Interviewer: What surface does the binder cover on this target, a bacterial thermonuclease family protein?

Designer: A patch made mostly of loops, with a little helix. Every structure and binding effect we discuss is predicted by computation, not measured.

Interviewer: The target sequence is: MIALFVFFLSLQSTTLSGKAVKIIDGDTFDLLSNGNLYRVRLNGIDCPERGQAYYREAKAALGKFCNNRTITVTYRSKDRNGRLLGDVYAGNQYINLLLVQQGYAWHFKKYSTDVRLAKAETEARAVKKGLW

The starting nanobody is: QVQLQESGGGLVQPGGSLRLSCAASGTTDSLPLMGWYRQAPGKERELVASIFSGGKTTYAESVEGRFTISRDNVKNTLYLQMNSLKPEDTAMYYCRDSYSNSWGQGTQVTVSS

Predicted structure:
């Protein structure tokens, strides 16, 4: 059935595993997976940009969380620049969430309704963690 | 949604001063990171200054020591005090809330002798 096939494709996600080989900023890095280079944008969060306070700290935090780890990225779409909009894991550690919990990023509510990210931001704001 | 309205731009002689304001509406929450950006004709939009709700600020090197960003968290109003203005400060100045990725429509600053 064409409708069932289209529904299945709209729910499809892709998982890649590899090493983080270049940290671009607090929410963007390059993944080397099976000989291919992918630029990954951490889904559902946003970070300070270059020139703002906490930019370097967020970038360093992403690097620390990914360093010497096998990184798993799950994504369903790319942005218009070809970056994978990914949920990023090191083992059981959900890096997107960890950045928000530690006050290096916020929940990007314009593009995400993820309740885990929302709760983590609310808690980080309440105790003035990191950039709060 | 968050709406931003700039005011305070105008024509000023070199060495003069202006104070820009940006009123935020559409939210009662403190906006965690706001900033001023500017765009001169033929150039890319650039960050001028930013301020966190906790008060920490950053400035572009070209304006440090001359411009002061501040905010009133109760009124959700962002300010930019611009002193010792130079012709190269001529641009459209935009207020931005990074949290919602909202922009104002801009206010023109023109510095000419």
């Amino acid at each position: 059935m064409i409708a069932l096939f289209v529904f299945f494709l709209s729910l499809q996600s892709t998982t890649l595993s590899g090493k983080a080989v270049k940290i671009i900023d607090g929410d963007t890095f390059d993944l080397l997976s099976n000989g291919n280079l992918y630029r990954v944008r951490l889904n559902g969060i946003d970070c300070p940009e270059r020139g703002q306070a906490y930019y370097r700290e967020a970038k360093a935090a992403l690097g620390k969380f990914c360093n010497n780890r096998t990184i798993t990225v799950t994504y369903r779409s790319k942005d218009r620049n070809g970056r994978l909009l990914g949920d990023v894991y090191a083992g059981n550690q959900y890096i997107n969430l960890l950045l928000v919990q530690q006050g290096y990023a916020w929940h990007f509510k314009k593009y995400s309704t993820d309740v885990r990210l929302a709760k983590a931001e609310t808690e980080a704001r309440a105790v003035k963690k990191g950039l709060w | 949604q968050v709406q931003l309205q700039e005011s305070g731009g105008g024509l000023v002689q070199p060495g003069g001063s202006l104070r820009l304001s940006c009123a935020a509406s559409g939210t009662t929450d403190s906006l965690p990171l706001m900033g001023w950006y500017r765009q001169a004709p033929g150039k890319e939009r650039e960050l001028v200054a930013s301020i966190f709700s906790g008060g920490k600020t950053t400035y572009a090197e070209s304006v440090e020591g001359r411009f002061t960003i501040s905010r009133d968290n109760v009124k959700n109003t962002l300010y930019l005090q611009m002193n010792s203005l130079k012709p190269e400060d001529t641009a459209m100045y935009y207020c931005r809330d990074s949290y919602s990725n909202s922009w104002g429509q801009g206010t023109q600053v023109t510095v000419s002798s």

Numbering runs sequentially along each chain, not by an antibody scheme. Give a verdict on the first round, T58→E in the binder's CDR2: is predicted binding tighter, looser or the same?

Designer: Looser. A small hydroxyl side chain becomes a longer, negatively charged one. Neither version settles into a reliable position on the target, so contacts cannot explain the loss. The starting design remains the incumbent, our best so far.

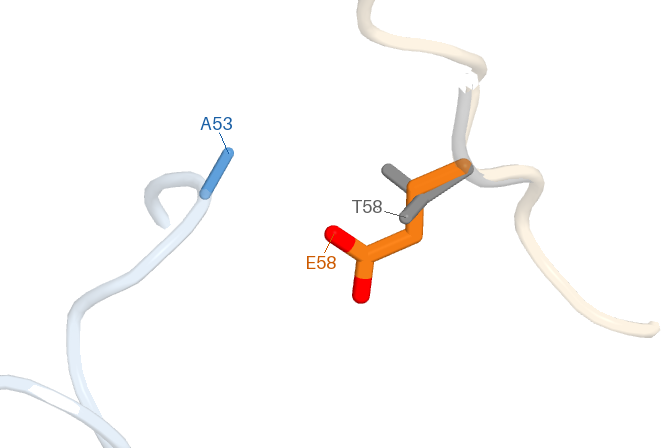
T58→E near target A53, with the old binder laid onto the new pose, the old side chain gray, the new one orange and the target's residues blue. These views use one predicted model apiece and draw its polar contacts as dashes; the discussion ignores those that don't recur across predictions.

Interviewer: True or false: S50→H, also in CDR2, makes the nanobody a weaker predicted binder.

Designer: True, it becomes weaker. Histidine puts a ring where serine takes little room, but with both structures uncertain, I cannot point to a clash. The serine stays.

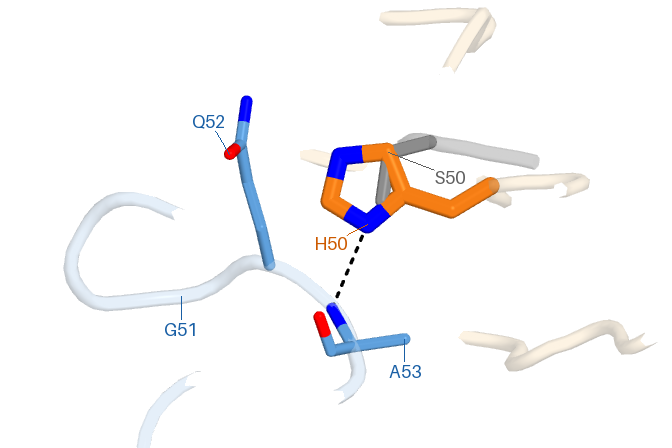
S50→H with target G51, Q52 and A53.

Interviewer: Is the R96→I variant, in CDR3, expected to be a poorer binder than the incumbent?

Designer: Yes, poorer. It trades a flexible, positively charged side chain for a branched hydrophobic one. Again, neither design offers dependable contacts to compare, and we keep the arginine.

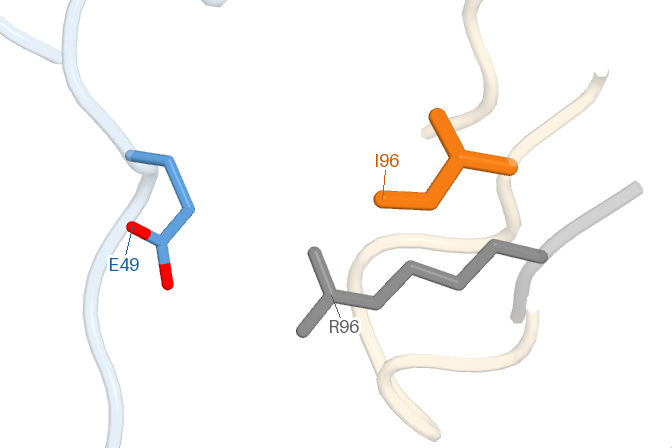
R96→I with target E49.

Interviewer: So if I introduce L33→Y in CDR1, does computed binding go down?

Designer: No, it goes up. With leucine the binder's placement is uncertain, whereas with tyrosine a defined interface appears. Binder Y33 rests against target P48, Q52 and W106, and hydrogen-bonds to the backbone of target A53. A broad ring plausibly suits the flat faces of proline and tryptophan, though this round cannot separate the ring's contribution from the hydroxyl's. This variant becomes the incumbent.

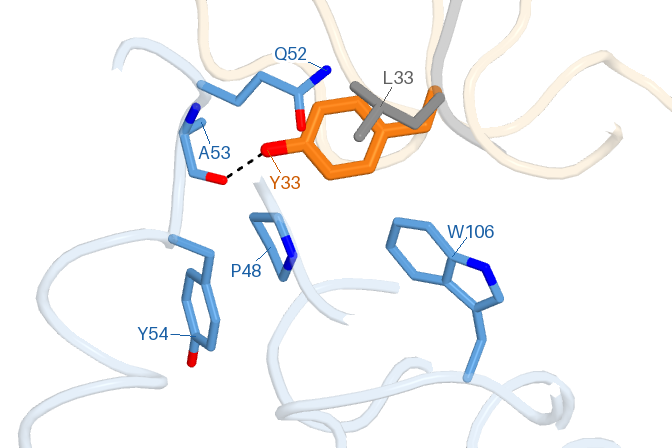
L33→Y with target P48, Q52, A53, Y54 and W106.

Interviewer: Is it true that Y99→L in CDR3 would leave predicted binding unaffected?

Designer: No, it would drop sharply. Binder Y99 lies against target W106, E121 and W132, and forms hydrogen bonds with target K109, E121 and R125. With leucine, the binder loses its clear placement. Leucine is hydrophobic but has neither an aromatic face nor a hydroxyl, so it probably cannot satisfy this mix of tryptophans and charged residues. Y99 stays.

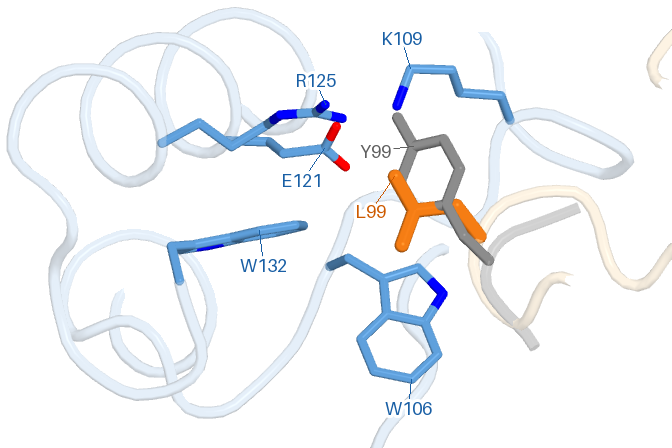
Y99→L with target W106, K109, E121, R125 and W132.

Interviewer: Weaker or stronger in the predictions: the binder with G54→V in CDR2?

Designer: Much weaker. Binder G54 makes no consistent contact with the target, yet the valine variant cannot be placed reliably, so contacts do not explain this. Glycine may permit a backbone turn that valine resists, or there may be no room for a side chain. We keep glycine.

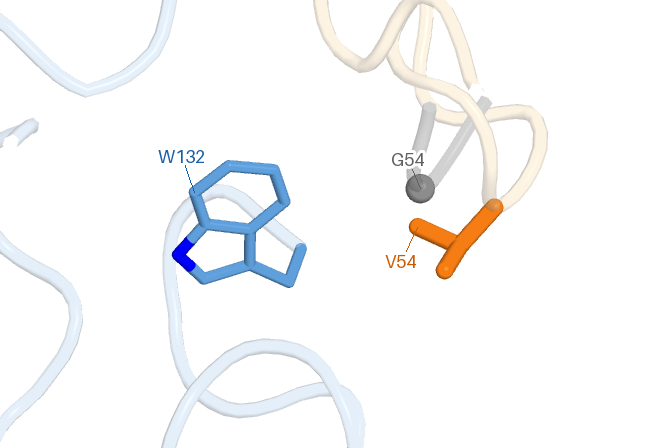
G54→V with target W132.

Interviewer: What is the verdict on R96→M: tighter, looser or the same modelled binding?

Designer: Far looser. In the incumbent, binder R96 forms a salt bridge with target E49, and with methionine no convincing complex emerges. Methionine retains much of arginine's length and flexibility, which suggests that the charged tip is what matters. Arginine remains.

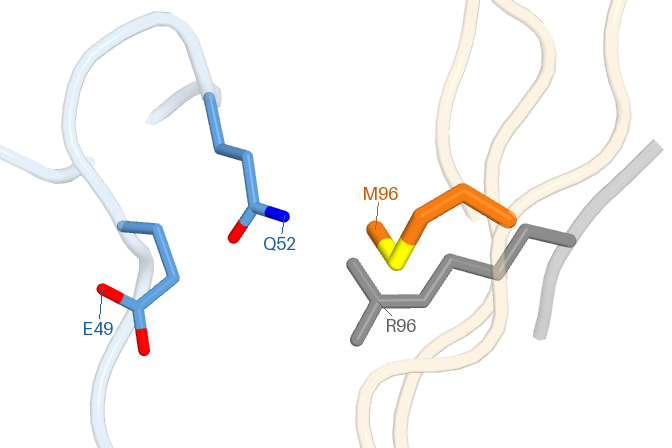
R96→M with target E49 and Q52.

Interviewer: True or false: Y99→T is predicted to weaken binding.

Designer: True, and by a lot. Tyrosine's packing against target W106 and W132 and its hydrogen bonds to the charged neighbours give way to an uncertain arrangement. Threonine has a hydroxyl too, but holds it close to the backbone, so it likely lacks both the reach and the packing surface. The incumbent stands.

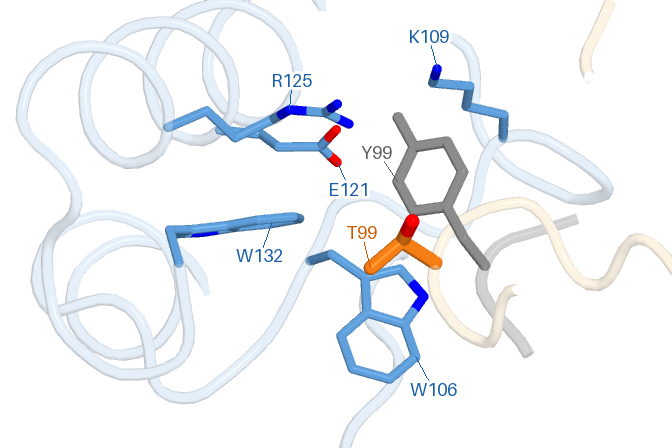
Y99→T with target W106, K109, E121, R125 and W132.

Interviewer: Is the S50→P variant a poorer predicted binder than the incumbent?

Designer: Yes, a poorer one. Binder S50 only grazes target G51, Q52 and A53, but the proline variant has no well-defined binding position. Proline restricts the backbone and removes its amide hydrogen, so it may disturb the strand leading into the CDR2 loop. We keep serine.

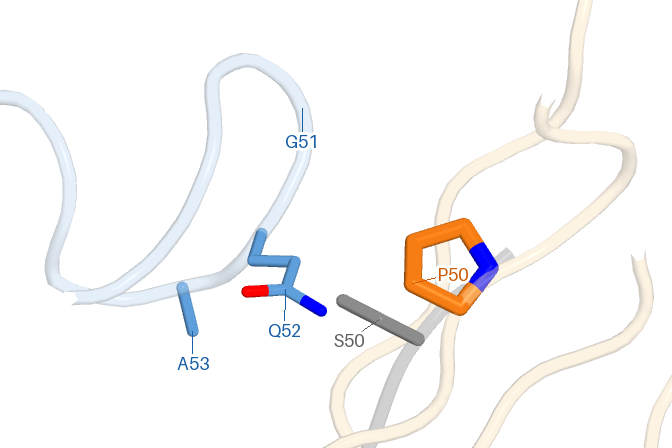
S50→P with target G51, Q52 and A53.

Interviewer: And if I introduce S50→H again, now with binder Y33 in place, does modelled binding go down?

Designer: Yes, it drops. Serine sits just within reach of the target loop from G51 to A53, while histidine leaves the docking uncertain. Light contact need not mean spare room, and the gap may be too narrow for a ring. The incumbent is unchanged.

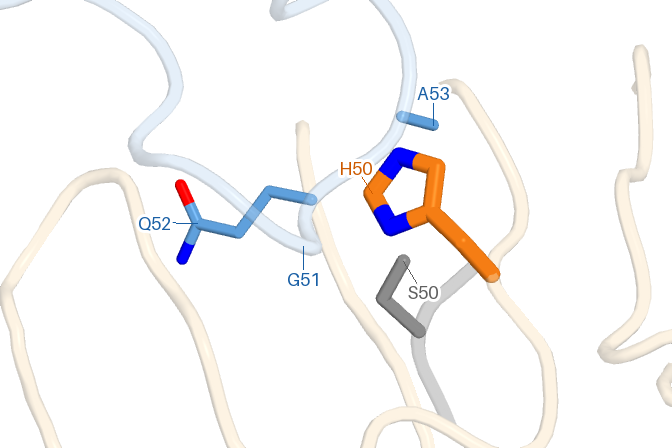
S50→H with target G51, Q52 and A53.

Interviewer: Is it true that P32→F in CDR1 would leave expected binding unaffected?

Designer: No, it would rise. Both proline and phenylalanine sit against target W132, but the larger aromatic ring probably makes more of that tryptophan's surface. Removing proline could also relax the loop. Elsewhere, binder Y99 loses its hydrogen bond to target R125, so that bond appears dispensable. The new incumbent carries F32 and Y33.

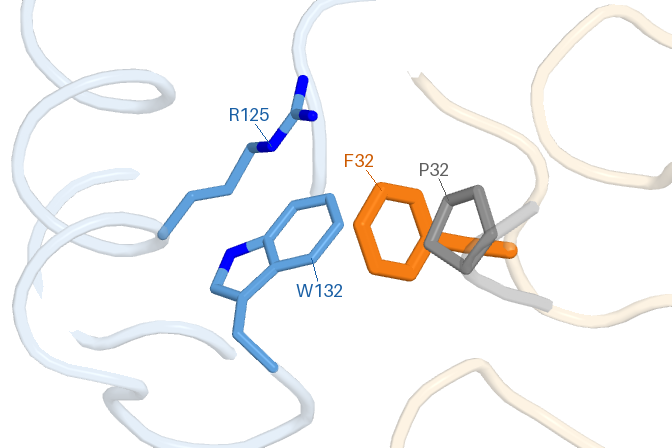
P32→F with target R125 and W132.

Interviewer: Weaker or stronger, as computed: the binder with Y33→F?

Designer: Much stronger. In the incumbent, binder Y33 touches target P48, Q52, A53, W106 and L131, and hydrogen-bonds to the A53 backbone. Phenylalanine gives up that bond and nestles against target W106, L131 and W132. Meanwhile, binder L47 gains contact with target Q52, and binder F52 with target P48 and Q52.

My inference is that losing the hydroxyl frees the ring to settle into a more hydrophobic spot, while other binder residues take over the loop it leaves. A hydrogen bond can be worth less than the packing it prevents. F32 and F33 go forward together.

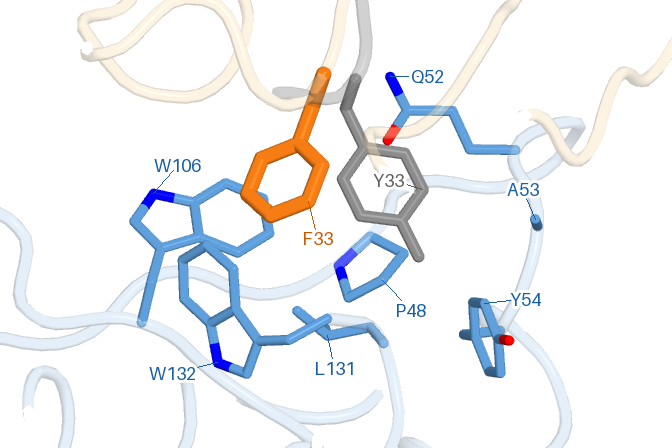
Y33→F with target P48, Q52, A53, Y54, W106, L131 and W132.

Interviewer: Give a verdict on Y99→K: tighter, looser or the same in the predictions?

Designer: Far looser. Here binder Y99 packs against target W106, E121 and W132, hydrogen-bonds to K109 and E121, and makes a backbone hydrogen bond to W106. The lysine variant finds no trustworthy fit. Lysine could in principle pair with target E121, but it lacks the ring and may be repelled by target K109. Tyrosine stays.

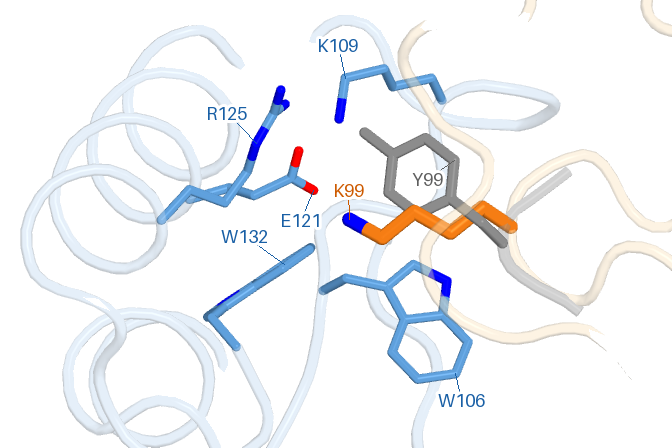
Y99→K, with the variant laid onto the earlier design's pose, beside target W106, K109, E121, R125 and W132.

Interviewer: True or false: S50→I gives a weaker modelled binder.

Designer: True, much weaker. Serine still just brushes target G51, Q52 and A53, and with isoleucine the complex becomes ill-defined. A branched, nonpolar side chain may crowd that loop, or the serine hydroxyl may help support the binder's own structure. We retain S50.

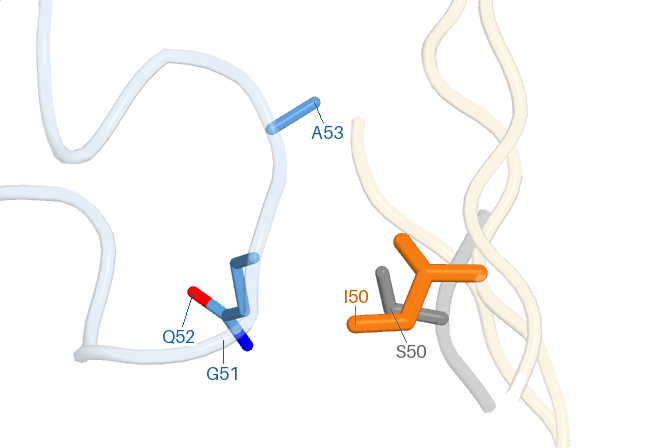
S50→I with target G51, Q52 and A53.

Interviewer: Is the S100→E variant, in CDR3, predicted to be a poorer binder than the incumbent?

Designer: No, about equivalent. Binder S100 skims target K110, and glutamate only skims target F108 and K110, without forming a salt bridge. Elsewhere, binder S53 gains packing with target W132, while binder Y37 loses packing with target E49. Position 100 seems too peripheral for the added charge to pay, and the mutation is not carried forward.

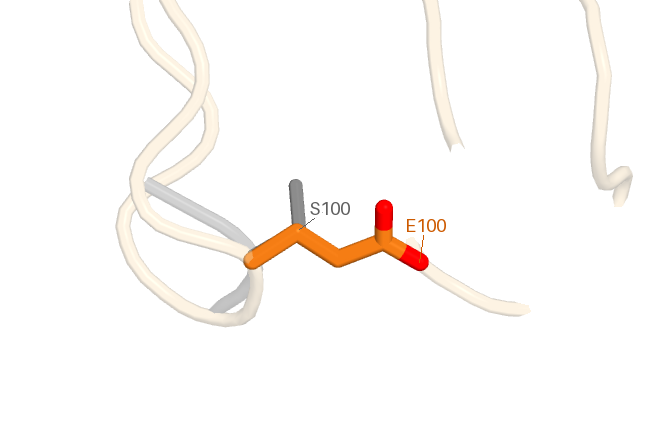
S100→E, with no target residue close enough to be drawn.

Interviewer: Which design is the best overall?

Designer: The one with P32→F and L33→F, the latter reached by way of tyrosine. It is predicted to bind far better than the start, with a confidently modelled interface.

Its sequence is: QVQLQESGGGLVQPGGSLRLSCAASGTTDSLFFMGWYRQAPGKERELVASIFSGGKTTYAESVEGRFTISRDNVKNTLYLQMNSLKPEDTAMYYCRDSYSNSWGQGTQVTVSS

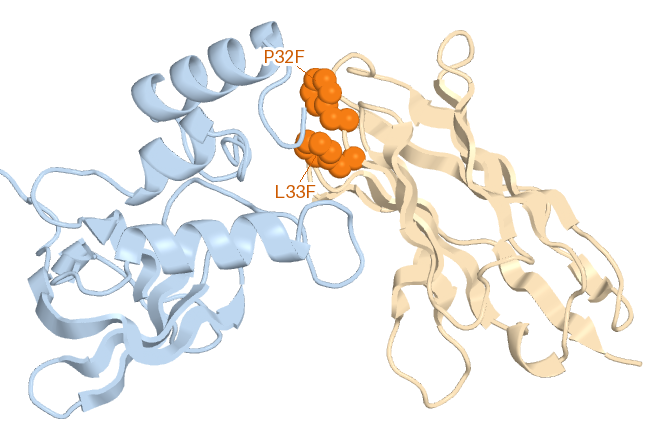
The whole final complex, with the target pale blue, the binder pale orange and the changed side chains, F32 and F33, as orange spheres.

Interviewer: So what does this target want from a binder?

Designer: The predictions favor aromatic rings against its tryptophans. In the final design, binder F32 meets target R125 and W132, and binder F33 meets W106, L131 and W132. At binder position 99 they favor tyrosine, which combines packing against both tryptophans with hydrogen bonds to target K109 and E121. At binder position 96 they favor arginine, paired with target E49.

Around that core, binder Y37 also hydrogen-bonds to target E49, and binder L47, F52, K56, T58 and S98 cover the target loop from P48 to Y54. Binder S53 hydrogen-bonds to the backbone of target W132, and binder N101 rests on target F108. Most of these supporting positions are untested.

The predictions argue against replacing the binder's small S50 and G54 with bulkier or more rigid residues, making R96 hydrophobic, or exchanging Y99 for leucine, threonine or lysine. Glutamate at binder position 58 also fares worse, though it is tried only in the starting design. As for the rings, they favor tyrosine at 99, among charged partners, and plain phenylalanine at 33, where the surroundings are hydrophobic.